# Designing a minibinder against the growth inhibitor PemK

Target, bacterial PemK: MGLSQYDVCLVQLDPTVGKEIKKTRPCLILSPDEMNEFSHTIIIAPMTTKDHLEIPTRIRTKFQKKIGWIALDQLGSIDKRRITKTLGAINRTCISKIKAVLKEMLID

Starting binder: SLRRALEEYLSLFRAAAASGGNAEQVFEILDRQLSDFYESAKKRGMKEYAELVKEFKRRLRDEYERARS

Here is the predicted structure of the unmutated complex.
């Protein structure tokens, strides 16, 4: 199973007593394909269904008919073995928006 | 290409640092993955890739030191 940049995947997070029934969360793969292939870890940003007031690094997206936000400010590294399922890529409009946000945040 | 992918990697650090996030934590995450890549490239005999990754590890550290000041 390939792990492509900008795919949504389900990630098994740390066990939490009494919090989550499944202990999995949707995350967006941010690391480039080359890094994903060679490393045993990948870089992800979590996705949430709760609206947030912090707008610049939280990207609103629609995936599989659900509204969610990609939290670019909450990057994480996970072992590939924690990925339980891949759900396919976000749409190209959202990818372009993510790239624009990342570029605009650079002070050059 | 690998160089382009590594430039995108540095962009992730810059975005996290600029957003007021935890620059130290992001640096450690990215630096660790670059180290994993380096070891993988060395193991596969991909010397040019290993040297390129080593260059980018240095650049990432420089960026982090600047962000700390």
């Amino acid at each position: 199973m390939g792990l492509s940049q900008y795919d949504v995947c389900l990630v098994q997070l740390d066990p939490t007593v009494g919090k989550e029934i499944k202990k999995t969360r949707p995350c967006l793969i941010l690391s480039p394909d080359e890094m994903n292939e060679f490393s045993h870890t990948i870089i992800i940003a979590p996705m949430t269904t709760k609206d947030h007031l912090e707008i610049p690094t939280r990207i609103r997206t629609k995936f599989q008919k659900k509204i969610g936000w990609i939290a670019l400010d909450q990057l994480g590294s996970i072992d590939k073995r924690r990925i339980t399922k891949t759900l396919g890529a976000i749409n190209r409009t959202c990818i372009s928006k993510i790239k624009a946000v990342l570029k605009e945040m650079l002070i050059d | 290409s690998l160089r382009r992918a590594l430039e995108e990697y540095l962009s992730l650090f810059r975005a996290a640092a600029a957003s007021g996030g935890n620059a130290e934590q992001v640096f450690e995450i990215l630096d660790r993955q670059l180290s994993d890549f380096y070891e993988s490239a060395k193991k596969r005999g991909m010397k040019e890739y290993a040297e390129l990754v080593k260059e980018f590890k240095r650049r990432l550290r420089d960026e982090y030191e600047r962000a700390r000041s």

All structures and binding changes described here are the predictions of a computational model, not experimental observations.

## The binder's first helix

What does L12I do to the starting binder?

Prediction: The replacement is neutral, so the starting design remains the incumbent. Leucine rests against target L102; isoleucine keeps that contact and reaches target L75, while binder D36 loses its packing against target H40. Either nonpolar shape seems to suit these leucines.

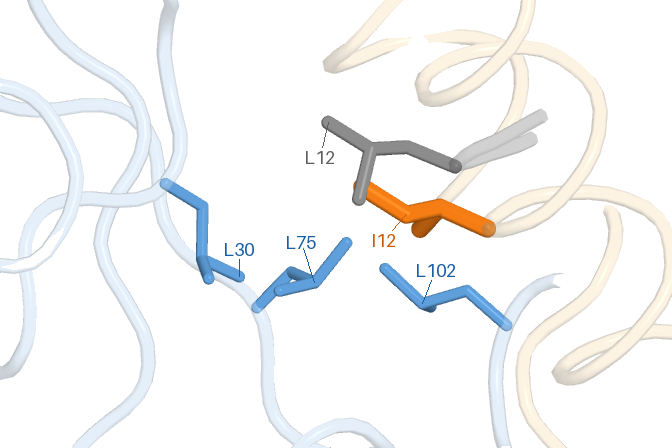
L12I near target L30, L75 and L102, with the old side chain gray, the new one orange and target residues blue. Here and below, any dashes link polar atoms that lie close in one sampled model; a bond that most other predictions lack is treated as absent in the text.

How does A5L, earlier in the same helix, compare?

Prediction: It is inferior by the score and is dropped. Alanine sits against target P32, but with leucine the model cannot place the binder reliably. There may be too little room beside the proline ring for a larger side chain.

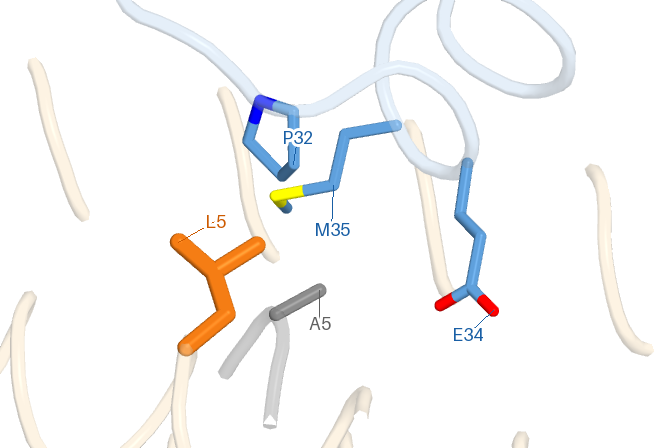
A5L beside target P32, E34 and M35.

What happens with L12E?

Prediction: This replacement is deleterious, and L12 stays. No dependable complex emerges. Since leucine and isoleucine both work against target L102, the likely cost is putting a charged group on a nonpolar surface.

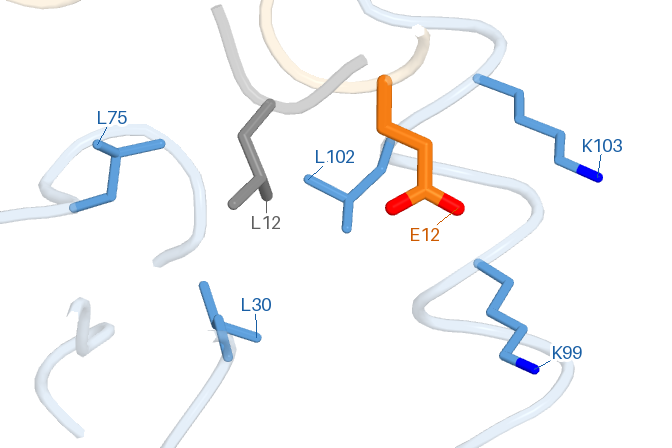
L12E among target L30, L75, K99, L102 and K103.

## The binder's second helix

What is the effect of F37P?

Prediction: It is inferior to the incumbent by the score. Phenylalanine lies against target M35 and F38, whereas the proline variant has no well-defined binding position. Proline lacks the backbone NH that a helix uses for hydrogen bonding, so it may distort this segment.

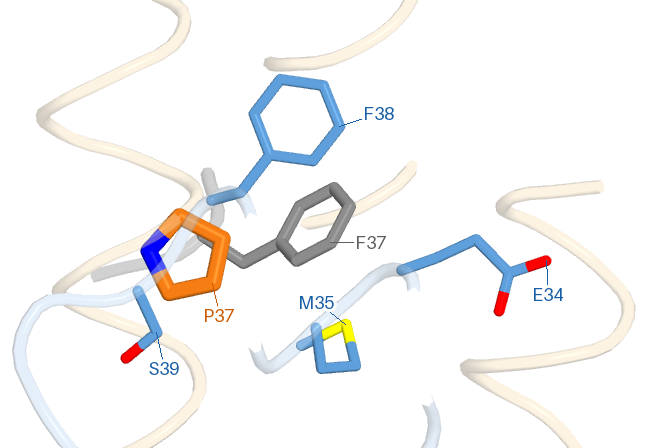
F37P near target E34, M35, F38 and S39.

How does Q33L fare?

Prediction: The change is deleterious and is discarded. Glutamine touches target M35 and I43 and hydrogen-bonds to the backbone of target T41. Leucine cannot make that bond, which may explain why the binder's placement becomes uncertain.

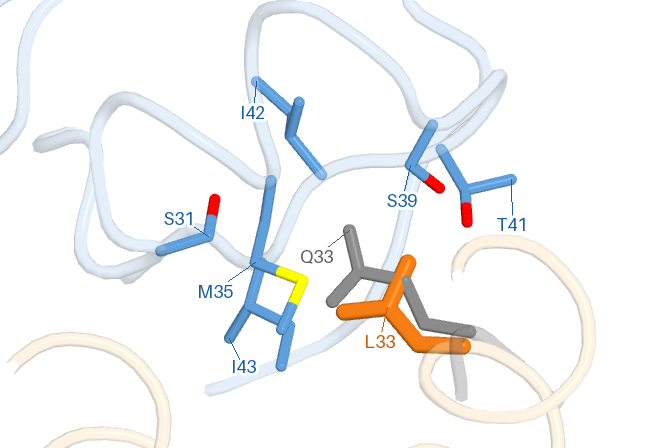
Q33L with target M35, T41, I42 and I43.

What follows from I29K?

Prediction: The result is neutral, and I29 is retained. Isoleucine lies over target G76 and S77. Lysine still covers G76 and hydrogen-bonds to the backbone of target L75, perhaps trading some packing for a polar contact of similar value.

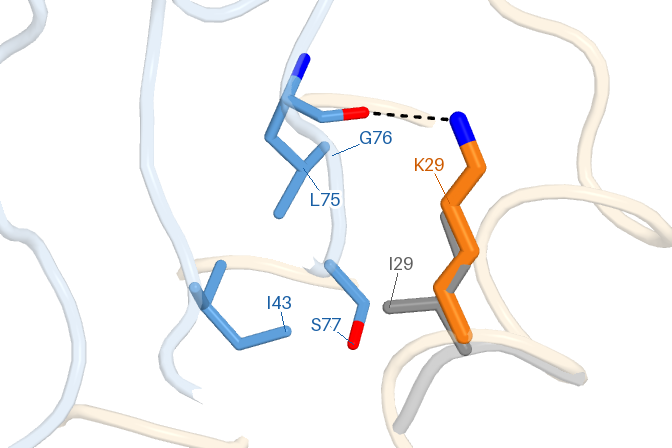
I29K near target L75, G76 and S77.

And what of F37Q?

Prediction: This too is neutral, leaving the incumbent unchanged. Glutamine preserves the contacts with target M35 and F38, adds S39 and hydrogen-bonds to the M35 backbone. Elsewhere, binder L6 gains a contact while binder A15, Q33 and D36 each give up some packing. An aromatic ring appears optional here, consistent with proline's problem being the backbone.

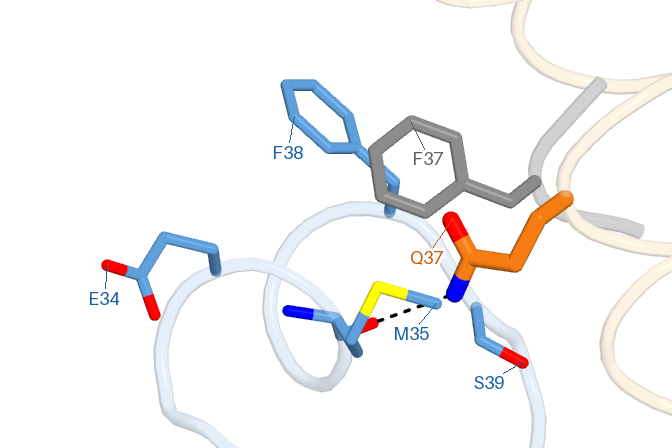
F37Q beside target M35, F38 and S39.

## Along the face of helix 1

How does the binder respond to Y9A?

Prediction: The replacement is deleterious and is not kept. Tyrosine covers target P32 and M35; with alanine, the model finds no convincing arrangement. A methyl group probably leaves too much of this nonpolar patch uncovered.

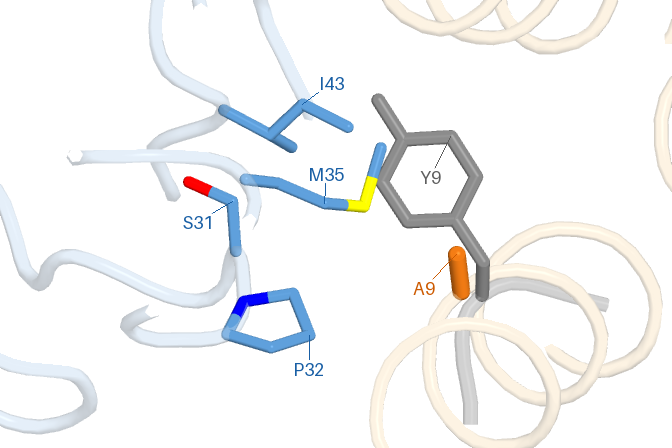
Y9A with target S31, P32, M35 and I43.

What does A15V bring?

Prediction: It is beneficial, and this design becomes the incumbent. Alanine contacts target L102 and M105, while valine contacts M105 and T57. Binder S11 also gains a hydrogen bond to the target L102 backbone, and binder R14 loses its packing on target L106. The larger nonpolar group plausibly fills the space toward T57 better.

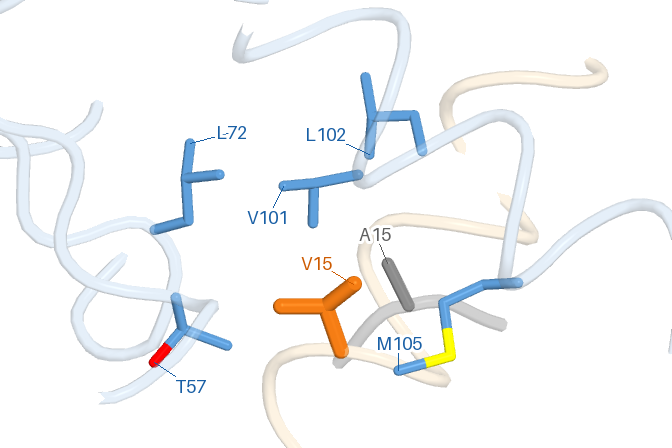
A15V among target T57, L72, L102 and M105.

## Helix 2 and its neighbours on helix 1

With V15 in place, how does Q33V compare?

Prediction: It is inferior by the score, so glutamine stays. In the incumbent, Q33 packs against target T41 and I43 and bonds to the T41 backbone. Valine touches target M35 and I43 but loses T41. As with leucine, nonpolar contact alone seems a poor substitute for the hydrogen bond.

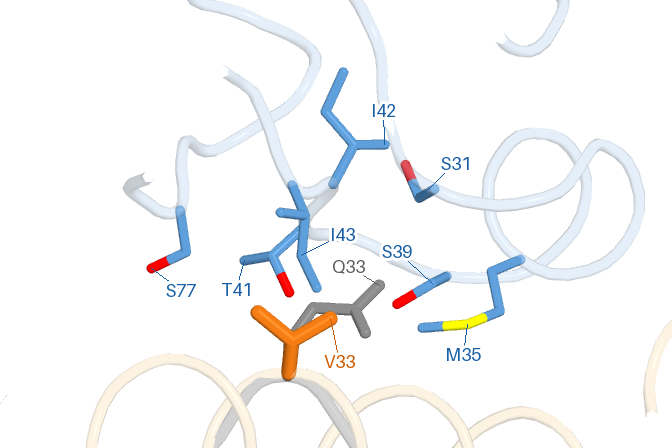
Q33V near target M35, T41 and I43.

What happens when L6D/L30F changes both helices?

Prediction: The pair is deleterious and is set aside. Binder L6 only grazes target M35, while binder L30 sits against target I43 and L75. The variant cannot be docked with confidence. A charge near methionine or crowding by the ring could be responsible, but neither replacement is tested alone.

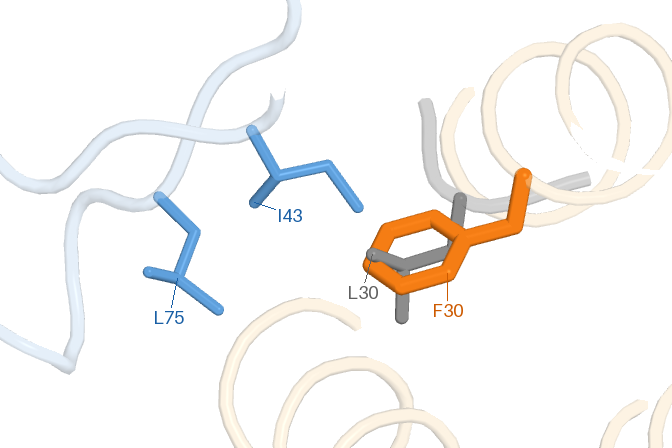
L30F of the binder beside target I43 and L75.

Where does D36F leave the design?

Prediction: It is far inferior by the score, and the incumbent stands. Aspartate nestles against target S39 and H40, hydrogen-bonding to the backbones of H40 and T41 and to the T41 side chain. Phenylalanine offers none of these bonds and adds bulk, a likely reason no reliable complex is found.

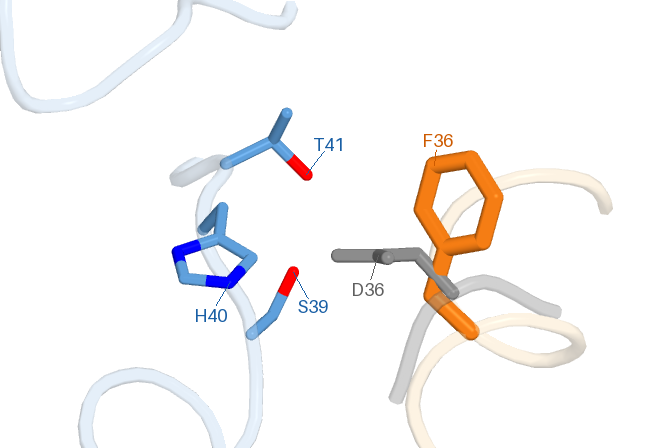
D36F with target S39, H40 and T41.

What is the outcome of E8L/I29L?

Prediction: Together they are deleterious, and neither is kept. Binder E8 hydrogen-bonds to target Q5 and Y6, and binder I29 lies over target G76 and S77. The variant's position on the target is unresolved. Position 29 tolerated lysine earlier, making the lost glutamate a suspect, but the two effects cannot be separated.

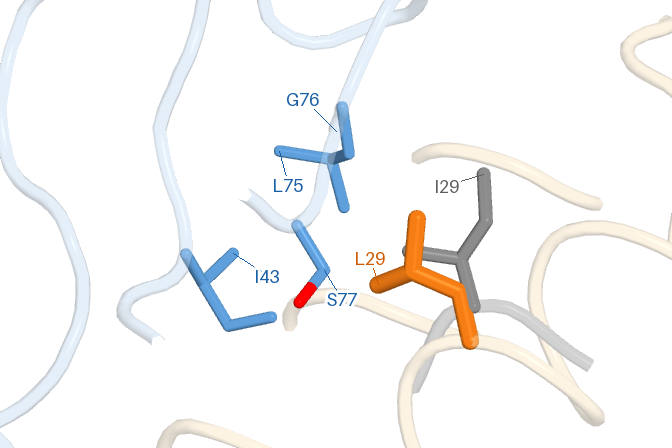
I29L near target I43, L75, G76 and S77.

How does Q33W perform?

Prediction: It is strongly deleterious and is rejected. Glutamine's contacts with target T41 and I43 give way to an uncertain binding mode. Tryptophan lacks the amide, as leucine and valine do, and its bulk may account for the larger penalty.

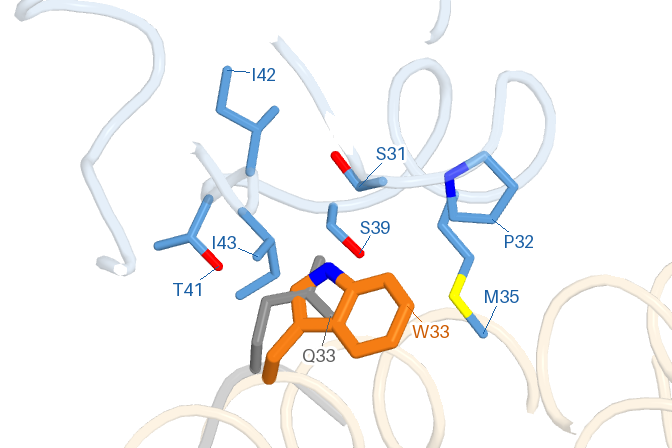
Q33W among target M35, S39, T41, I42 and I43.

What does E8A/R44H do?

Prediction: This design is inferior by the score, and the incumbent holds. Alanine gives up the hydrogen bonds to target Q5 and Y6 and merely brushes target L102. Histidine makes no lasting contact where arginine lay against target F38. Binder L12 and L34 also lose packing on target L30 and M35, respectively. Either replacement could contribute.

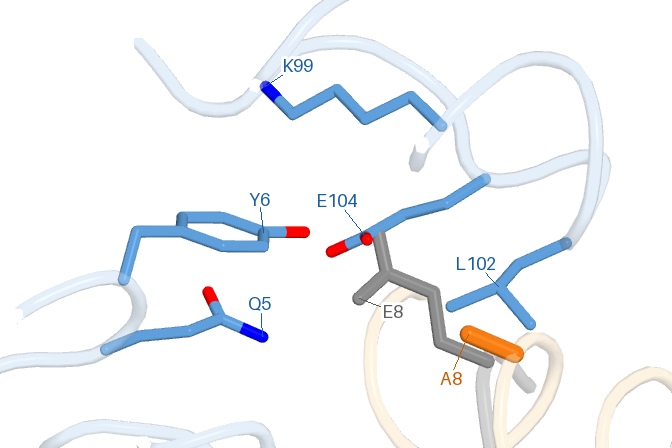
E8A with target Q5, Y6, K99 and L102.

## Around target P32, M35 and F38

How does A5G, in helix 1, compare with the incumbent?

Prediction: It is superior by the score and is carried forward with V15. Glycine only skims target P32, where alanine pressed against it. The backbone of binder L2 gains a hydrogen bond to target E34, while binder S11 loses its bond to target L102. Together with A5L, this suggests that less bulk lets the helix settle more comfortably.

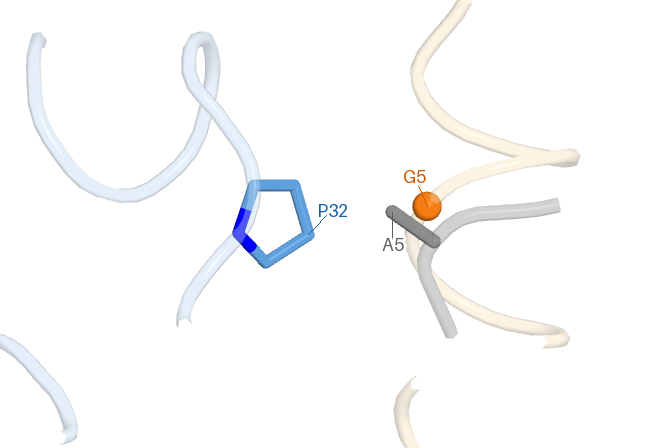
A5G beside target P32.

What comes of Y9F?

Prediction: The replacement is beneficial and joins the incumbent. Tyrosine now touches target S31, P32, M35 and I43; phenylalanine concentrates on M35 and I43. Binder Q33 gains packing on target M35 and I42 and a bond to the T41 side chain, although binder L2, L12 and D36 each lose a contact. Given Y9A, the site seems to favor the ring without needing the hydroxyl.

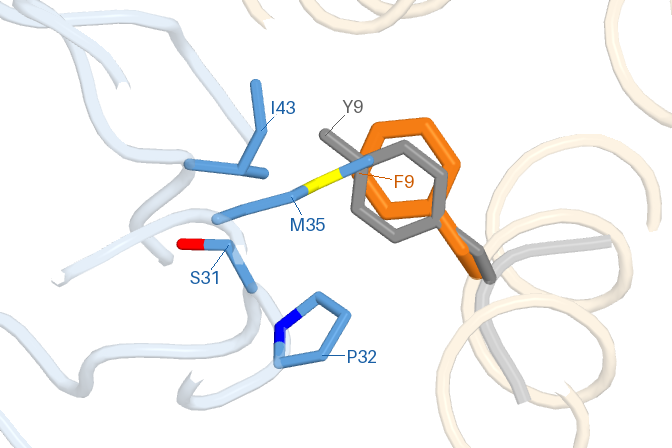
Y9F with target S31, P32, M35 and I43.

What about M46K/V53I, in the loop after helix 2 and in helix 3?

Prediction: The pair is superior by the score, and both are kept. Lysine lies against target F38, as methionine did, and neither residue at position 53 makes a sustained target contact. Binder S19 gains a hydrogen bond to target T57 and binder Y49 packs against target F38, while binder L2 loses its bond to target E34. The contacts do not reveal which replacement helps, or why.

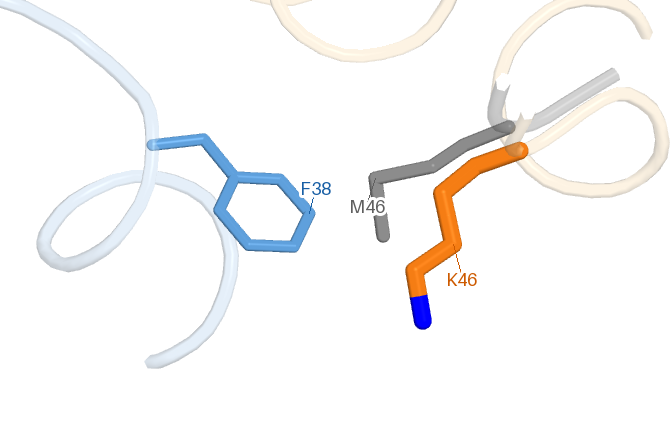
M46K beside target F38.

## The whole interface

The best design carries A5G/Y9F/A15V/M46K/V53I. It is far superior to the start by the score, and its interface is modelled with confidence.

Final binder: SLRRGLEEFLSLFRVAAASGGNAEQVFEILDRQLSDFYESAKKRGKKEYAELIKEFKRRLRDEYERARS

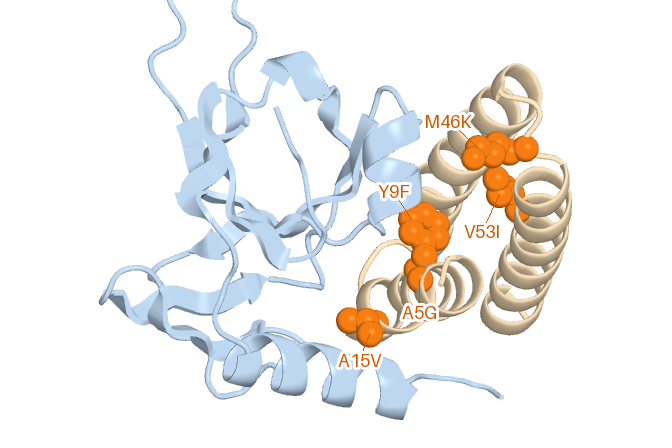
The final complex, with the target pale blue, the binder pale orange and the side chains that differ from the start as orange spheres.

On helix 1, the predictions favor nonpolar side chains of carefully matched size: glycine at binder position 5 beside target P32, phenylalanine at 9 against target M35 and I43, leucine or isoleucine at 12 among the target's leucines, and valine at 15 against target T57, L72, L102 and M105.

On helix 2, they favor polar side chains that can hydrogen-bond around target T41. Glutamine at 33 outperforms every alternative tried. Aspartate at 36 is much preferred to phenylalanine, although it is not among the final design's main contacts. Position 37 accepts phenylalanine or glutamine, and position 29 isoleucine or lysine.

Binder R44, K46 and Y49 gather around target F38, binder E8 reaches target Q5, Y6 and K99, and binder R59 forms a salt bridge with target D108, though none of these roles is tested in isolation. The predictions argue against bulk at 5, alanine at 9, a negative charge at 12, proline at 37, and nonpolar or aromatic substitutes at 33 and 36.